# Mutating a nanobody against an EthD family reductase

The target was an EthD family reductase from Alkalihalobacterium. Its binding site comprised a helical surface, a neighbouring strand and the loop that follows it.

Target sequence: MAKLLVVYDQPTNKEGFDAHYFGTHIPLAEKLPNVKSVQANRVLGVQNSDLNPYLVVQIEFDNMEELNQNMGSPQGKELTADGKNLMEFISKPPTIMIVD

Starting nanobody: QVQLVESGGGLVQAGGSLRLSCAVSGRTSGTIVAGWFRQAPGKEREFVATIVGGSGSTLYADSVKGRFTISRDTAKNMVFLQMNSLKIEDTALYYCAVLGEGSGGNPFVVEIRRYWGQGTQVTVSS

Predicted structure:
């Protein structure tokens, strides 16, 4: 099992972020082949940290090999490239972690 | 459980108009974004329009700009798509979708889920 954990900080333009994420980014993510699951969570509170996260997304793959193939695929590259469009609504790129 | 029910589809002549409605029911703490998607036979589902819950800001696919208008009635938990100047290529199964917050007991996070309706058919004839 392998997961991408994507953390978006509070957007500078929340409404623009939500609209673009829903209308463009999510549809691109749905083109990813062989994804086991996707879960998105809005952050309500943080303890023991100054971090100010807004949205946490987990993308689960069967294993690391599937994760790497997906990220290198045309669909994975198209999704990553849409990150530039999201930058209009956020002050920095999302934090991306690979977890087990 | 959240359910979305579309209505208002049908057969319409090119150049005509239709208004689609989407009723949102069930347990959700709120609708963040609502939208419409469509799928023509043999094609992938494509984005049509979105509306943001708070501000009412909208986004449209280029193919429908100036012809379609998305709106919502938050008191009735309804989403609408006014379709004007319909073309034969607008023929598709139209889906309502919402991005909403689930009803969890976790004080630190709430799940964001996308919910789909079953679709309503729009057929545009010459």
């Amino acid at each position: 099992m392998a997961k991408l954990l994507v953390v978006y900080d509070q957007p500078t333009n929340k409404e623009g972020f939500d609209a673009h994420y829903f209308g463009t980014h999510i549809p691109l993510a749905e083109k990813l082949p062989n994804v086991k699951s996707v879960q998105a969570n809005r952050v309500l509170g943080v303890q023991n940290s100054d971090l100010n996260p807004y949205l946490v997304v987990q993308i689960e793959f069967d294993n690391m090999e599937e994760l790497n193939q997906n990220m290198g695929s045309p669909q994975g590259k198209e999704l990553t490239a849409d990150g530039k469009n999201l930058m209009e609504f956020i002050s920095k790129p999302p934090t991306i972690m690979i977890v087990d | 459980q959240v359910q979305l029910v579309e209505s208002g589809g049908g057969l319409v002549q090119a150049g005509g108009s239709l208004r689609l409605s989407c009723a949102v029911s069930g347990r959700t703490s709120g609708t963040i974004v609502a939208g419409w998607f469509r799928q023509a036979p043999g094609k992938e589902r494509e984005f049509v329009a979105t509306i943001v819950g708070g501000s009412g800001s909208t986004l449209y696919a280029d193919s429908v700009k100036g012809r379609f208008t998305i709106s919502r009635d938050t008191a009735k938990n309804m989403v609408f798509l006014q379709m004007n100047s319909l073309k034969i290529e607008d023929t598709a199964l139209y889906y309502c979708a919402v991005l909403g917050e689930g009803s969890g007991g976790n004080p630190f996070v709430v799940e964001i889920r996308r919910y789909w309706g079953q679709g309503t058919q729009v057929t545009v004839s010459s």

All structures were predicted, and the binding outcomes were computed from them rather than measured. Numbering is sequential along each chain, not by an antibody scheme.

Initially, the binder's CDR1 and CDR2 loops and nearby framework covered the helical surface around target Phe22. Its CDR3 loop made backbone hydrogen bonds along target Ala40 to Gly45, while binder Glu101 and Arg114 formed salt bridges with target Arg42 and Glu30, respectively.

## Ser57Thr, Leu59Ala, Leu99Phe and Val109Leu

Under these mutations, interaction with the target was predicted to be favoured, and all were carried forward. In CDR3, Leu109 packed against target Asn41 and Val43, which the shorter valine had only grazed, and Phe99 placed an aromatic ring against target Phe22. In CDR2, Thr57 settled against target Glu15. Fuller packing probably helped, although no mutation could be credited individually.

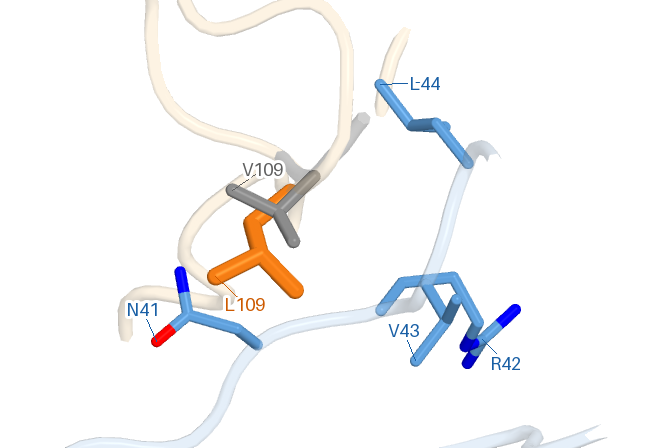
Val109Leu, with the old side chain gray, the new one orange, and target Asn41 to Leu44 blue. Only one of the repeated predictions is pictured each time, with dashes for its possible hydrogen bonds; only those that persist from model to model count as bonds in the text.

## Thr57Val, Asn106Ser, Leu109Ile and Ile112Val

Carrying these mutations, the binder was impaired in predicted binding relative to the best design so far. Ile109 lost leucine's contact with target Val43, perhaps because it branches closer to the backbone. Val57 and Val112 kept their predecessors' contacts, and Val112 also reached target Arg42. The set was discarded.

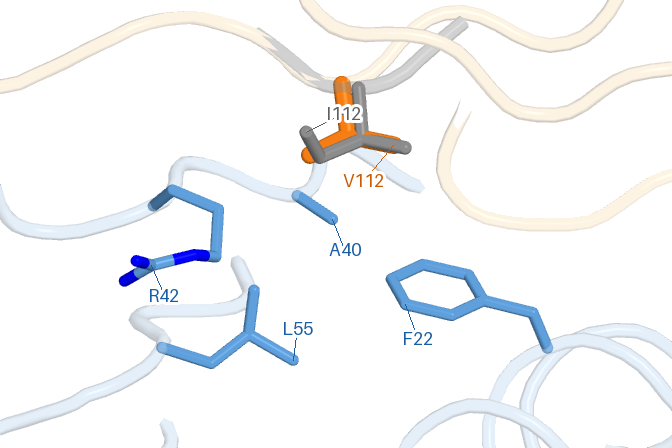
Ile112Val beside target Phe22, Ala40, Arg42 and Leu55.

## Phe108Ile, Leu109Phe, Glu111Gln and Ile112Tyr

This design was predicted to engage the target far less strongly than the best design so far, and was dropped. It could not be placed reliably on the target. All the mutations lay where CDR3 followed the target strand, so larger rings at 109 and 112 may have crowded that pairing.

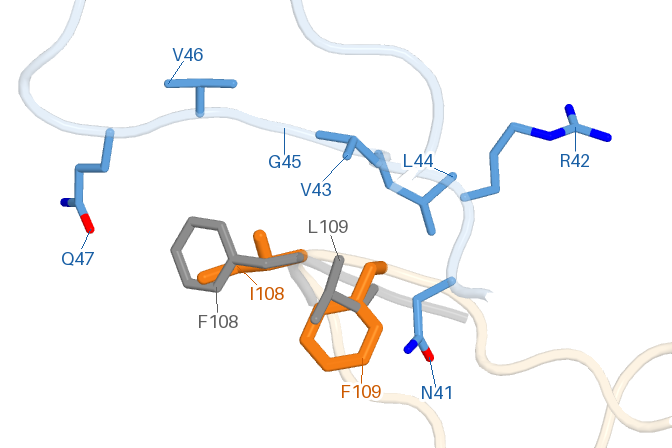
Phe108Ile and Leu109Phe beside target Asn41 to Gln47.

## Phe99Tyr

The Phe99Tyr design was set aside, with weaker predicted binding. Tyr99 still lay against target Phe22 and added a hydrogen bond to its backbone, but binder Glu111 lost contact with target Gln39. Burying a hydroxyl costs interactions with water, which the new bond may not have repaid.

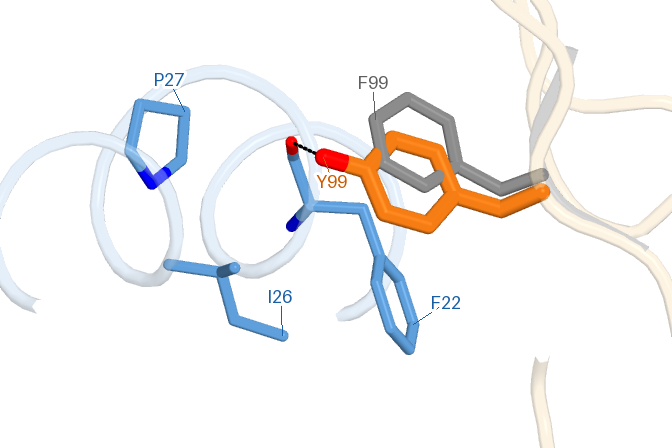
Phe99Tyr beside target Phe22, Ile26 and Pro27.

## Ser55Gly

Versus the best design so far, Ser55Gly was predicted to be the stronger binder, and it was kept. In CDR2, serine had rested against target Glu15, whereas glycine hydrogen-bonded to it through the backbone. Glycine's conformational freedom probably let the loop turn an amide toward the carboxylate.

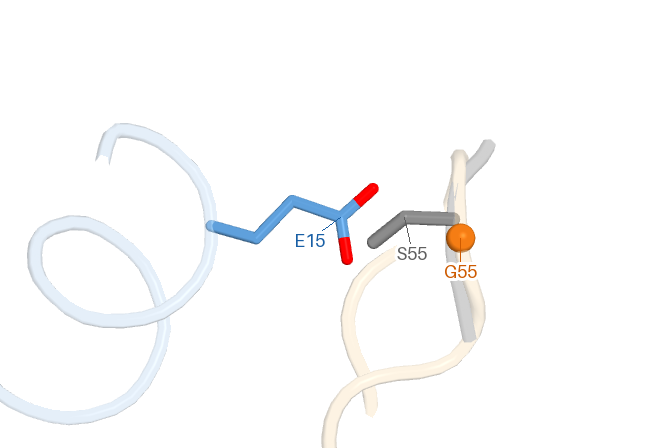
Ser55Gly beside target Glu15.

## Gly55Ser, Gly104Ser, Val110Ala and Arg114Ile

With these mutations, predicted binding weakened sharply, and none was kept. Uncharged Ile114 could not maintain the salt bridge to target Glu30, binder positions 55 and 57 lost hydrogen bonds to target Glu15, and Ala110 no longer packed against target Arg42. The polar losses were plausible causes, but were not isolated.

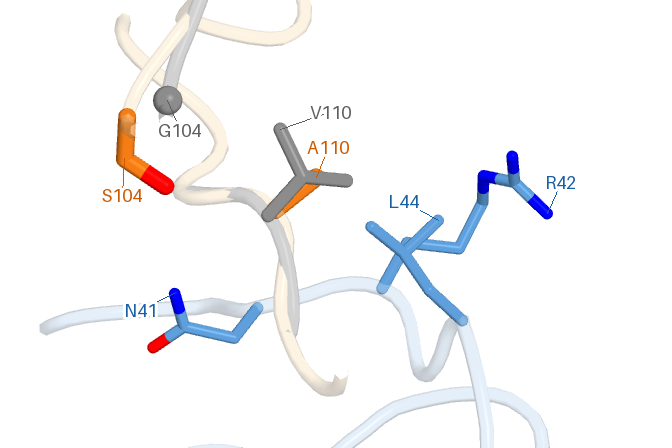
Val110Ala and Gly104Ser, with target Asn41, Arg42 and Leu44.

## Gly55Arg, Gly56Ala, Phe99Leu and Pro107Gly

Under these mutations, the modelled interaction was disfavoured, so the best design so far stood. Arg55 gave up glycine's bond to target Glu15 and found no lasting partner. Leu99 still touched target Phe22 and Ile26, but neighbouring contacts shifted, and binder Thr50 lost its hydrogen bond to target Ala19.

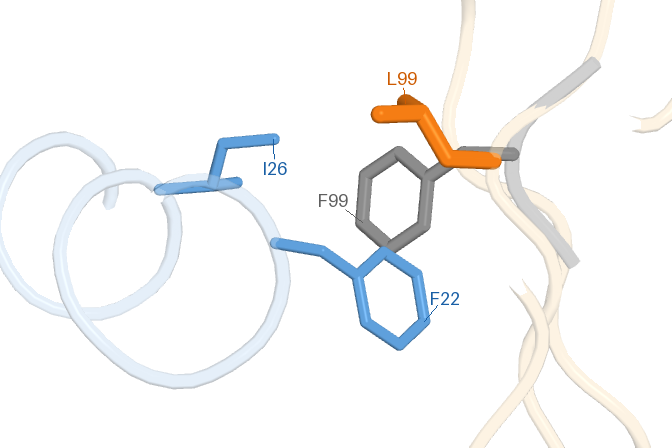
Phe99Leu beside target Phe22 and Ile26.

## Val110Ala

Carrying Val110Ala alone, the binder was about unchanged in predicted binding, and valine stayed. Alanine lost packing against target Arg42 and a hydrogen bond to target Asn41, yet preserved the backbone pairing with Arg42 and contact with target Leu44. Valine's extra bulk apparently contributed little.

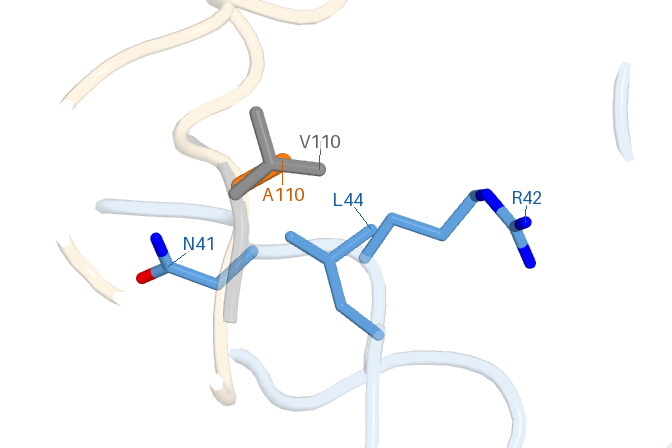
Val110Ala beside target Asn41, Arg42 and Leu44.

## Ile32Trp, Glu101Tyr, Val110Asn and Ile112Val

This design was computed to engage the target much less strongly than the best design so far, and was rejected. No dependable binding arrangement emerged. Tyr101 removed the charge that had paired with target Arg42, and Trp32 may have been too bulky where CDR1 had met target Asp18.

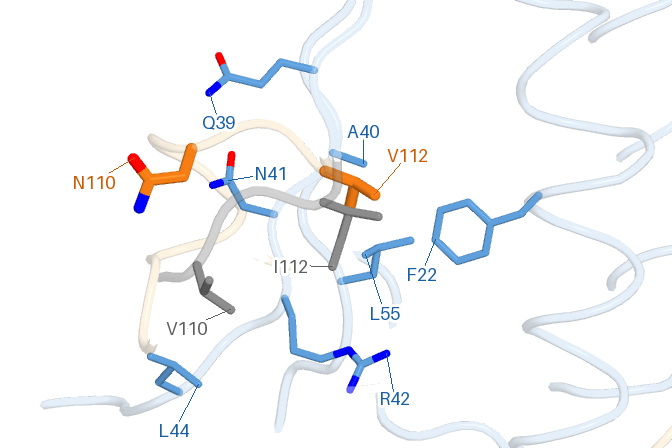
Ile112Val and Val110Asn, overlaid on the earlier design's pose, near target Phe22 and Gln39 to Arg42.

## Phe99Leu, Phe108Leu, Leu109Val and Glu111Ser

This design was dropped, with far weaker predicted binding and an uncertain position on the target. Each mutation shrank a CDR3 side chain that had packed against the target, at Phe22 or between Gln39 and Gln47. Together they may have removed too much contact surface.

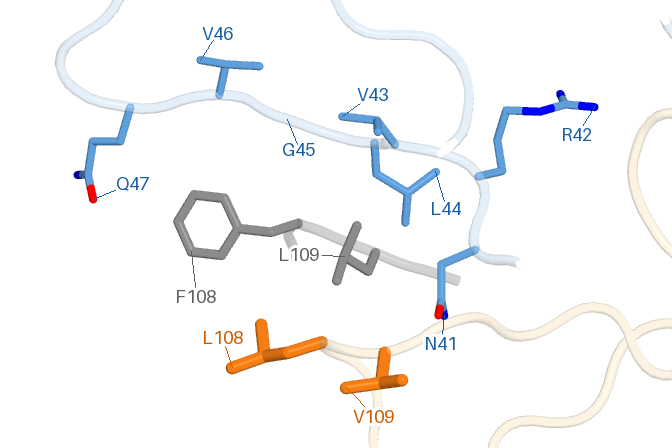
Phe108Leu and Leu109Val, overlaid on the earlier design's pose, beside target Asn41 to Gln47.

## Gly53Trp

Versus the best design so far, Gly53Trp was expected to bind more strongly, and it was carried forward. Neither residue at this CDR2 position touched the target consistently. Binder Thr50 gained packing against target Ala19, while binder Ile32 lost it against target Asp18. These contacts did not clearly explain the gain.

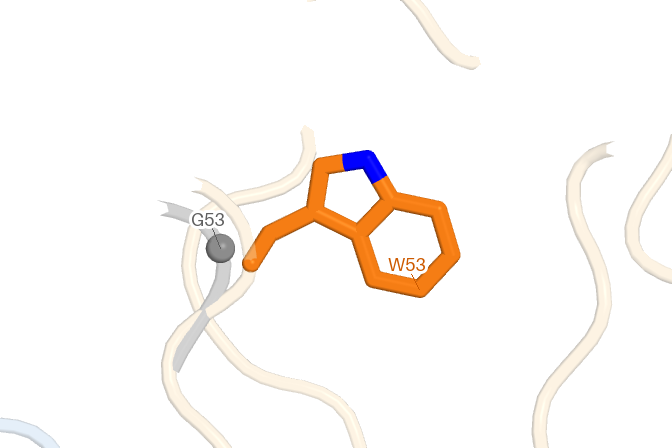
Gly53Trp, with no target residue near enough to draw.

## Asn106Leu

With Asn106Leu, predicted binding weakened greatly, so asparagine was retained. It had only brushed target Leu44, and leucine made no persistent contact. However, binder Phe108 lost its backbone hydrogen bond with target Gly45, and packing at target Ala19 and Phe22 diminished. Asn106 may therefore have supported the shape of CDR3.

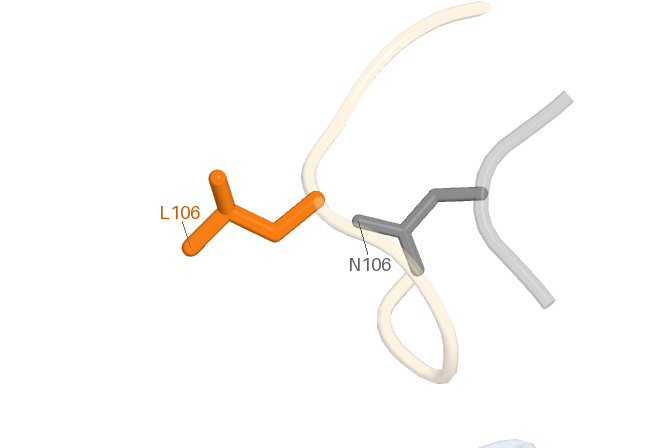
Asn106Leu, with the old binder overlaid on the new pose and no target residue near enough to draw.

## Ile32Arg, Val33Pro, Phe99Ile and Pro107Ile

Under these mutations, interaction was predicted to be heavily disfavoured, and they were discarded. The complex was too uncertain for contacts to be assigned. Binder Ile32, Val33 and Phe99 had all touched target Phe22, so adding a charge, constraining the backbone and removing a ring plausibly disrupted that hydrophobic cluster.

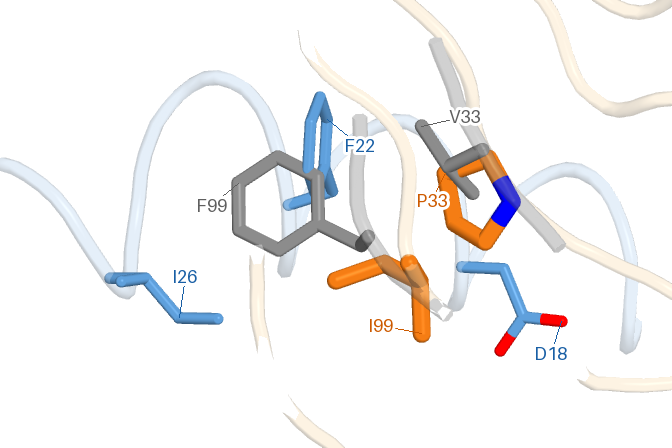
Val33Pro and Phe99Ile beside target Asp18, Phe22 and Ile26.

## Gly54Ser, Gly100Arg, Gly102Ser and Val110Ala

Carrying these mutations, the binder improved in predicted binding and became the best design so far. Ser54 hydrogen-bonded to target Glu15, which glycine had scarcely reached. Arg100 and Ser102 made no stable target contacts, and Ala110 kept its backbone bonds. The new bond may have helped, as might reduced loop flexibility, but their effects could not be separated.

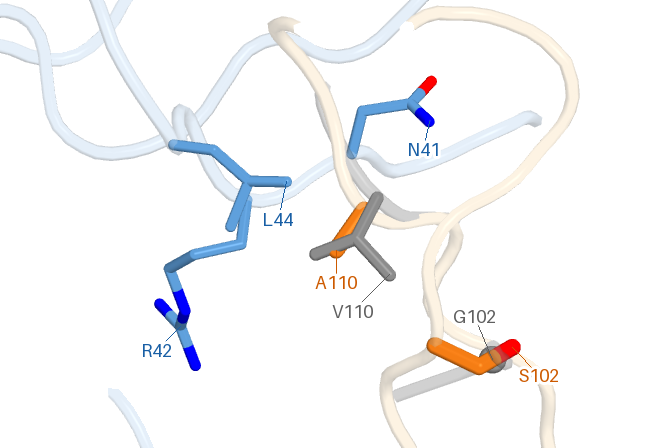
Val110Ala and Gly102Ser, with target Asn41, Arg42 and Leu44.

## Phe99Leu

The Phe99Leu design was predicted to engage the target far less strongly than the best design so far, and phenylalanine stayed. Leucine still touched target Phe22, but binder Ile32 and Ile112 lost contact with that ring while binder Phe37 and Arg114 gained it. This isolated change suggested that Phe99 organised the surrounding packing.

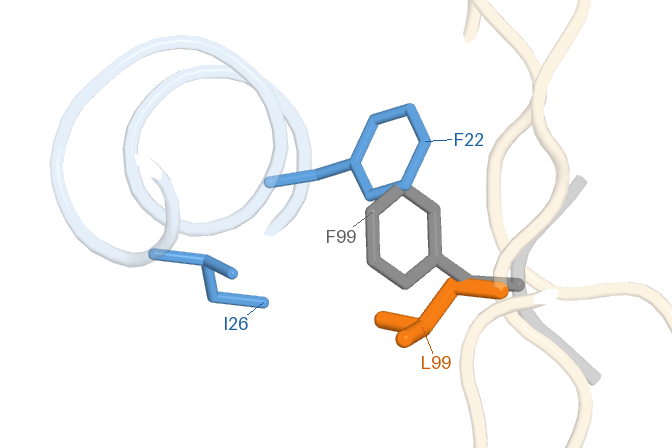
Phe99Leu beside target Phe22 and Ile26.

## Ile32Ser, Ala59Gln, Glu101Phe and Arg114Tyr

This design was rejected, with much weaker predicted binding and no trustworthy placement. It removed the charges that had paired with target Arg42 and Glu30, and put polar residues where nonpolar ones had met target Phe22 and Ala19. Either change could have contributed.

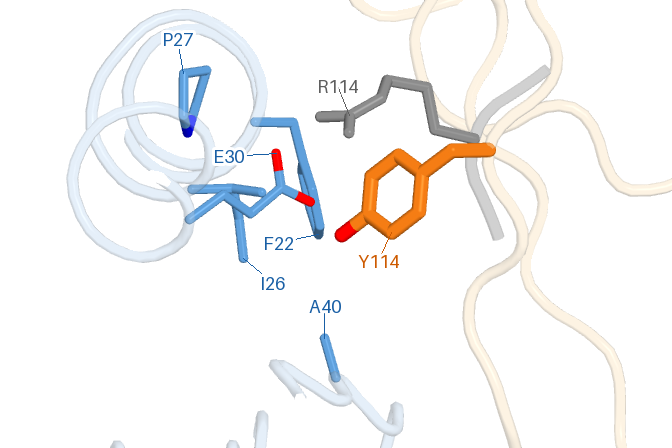
Arg114Tyr, overlaid on the earlier design's pose, near target Phe22, Ile26 and Glu30.

## The resulting design and the target's preferences

The best design overall carried Gly53Trp, Gly54Ser, Ser55Gly, Ser57Thr, Leu59Ala, Leu99Phe, Gly100Arg, Gly102Ser, Val109Leu and Val110Ala. It was predicted to bind far better than the starting nanobody, with a confidently modelled interface.

Final sequence: QVQLVESGGGLVQAGGSLRLSCAVSGRTSGTIVAGWFRQAPGKEREFVATIVWSGGTTAYADSVKGRFTISRDTAKNMVFLQMNSLKIEDTALYYCAVFRESSGGNPFLAEIRRYWGQGTQVTVSS

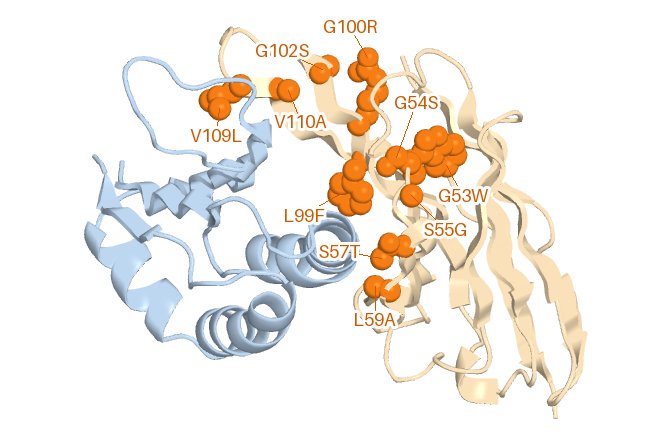
The final complex, with the target pale blue, the binder pale orange and mutated side chains as orange spheres.

On the helical surface, the predictions favoured a hydrophobic cluster around target Phe22, built from binder Ile32, Val33, Phe99 and Ile112. At binder position 99, phenylalanine outperformed both leucine and tyrosine. Beside target Glu15, they favoured small hydrogen-bond donors in CDR2: the Gly55 backbone, tested alone, and Ser54 and Thr57, introduced in groups. Binder Trp53 helped for reasons that remained unclear.

Along the target strand and loop, they favoured backbone pairing through binder positions 108, 110 and 112, with nonpolar packing from Phe108, Leu109 and Ile112. Either valine or alanine served at 110. Binder Glu101 and Arg114 supplied charges complementary to target Arg42 and Glu30. Designs lacking either charge fared much worse, though all carried other mutations. The predictions thus argued against removing those charges, extensively resizing the side chains along the strand, or putting leucine in place of binder Asn106, which mattered despite hardly touching the target.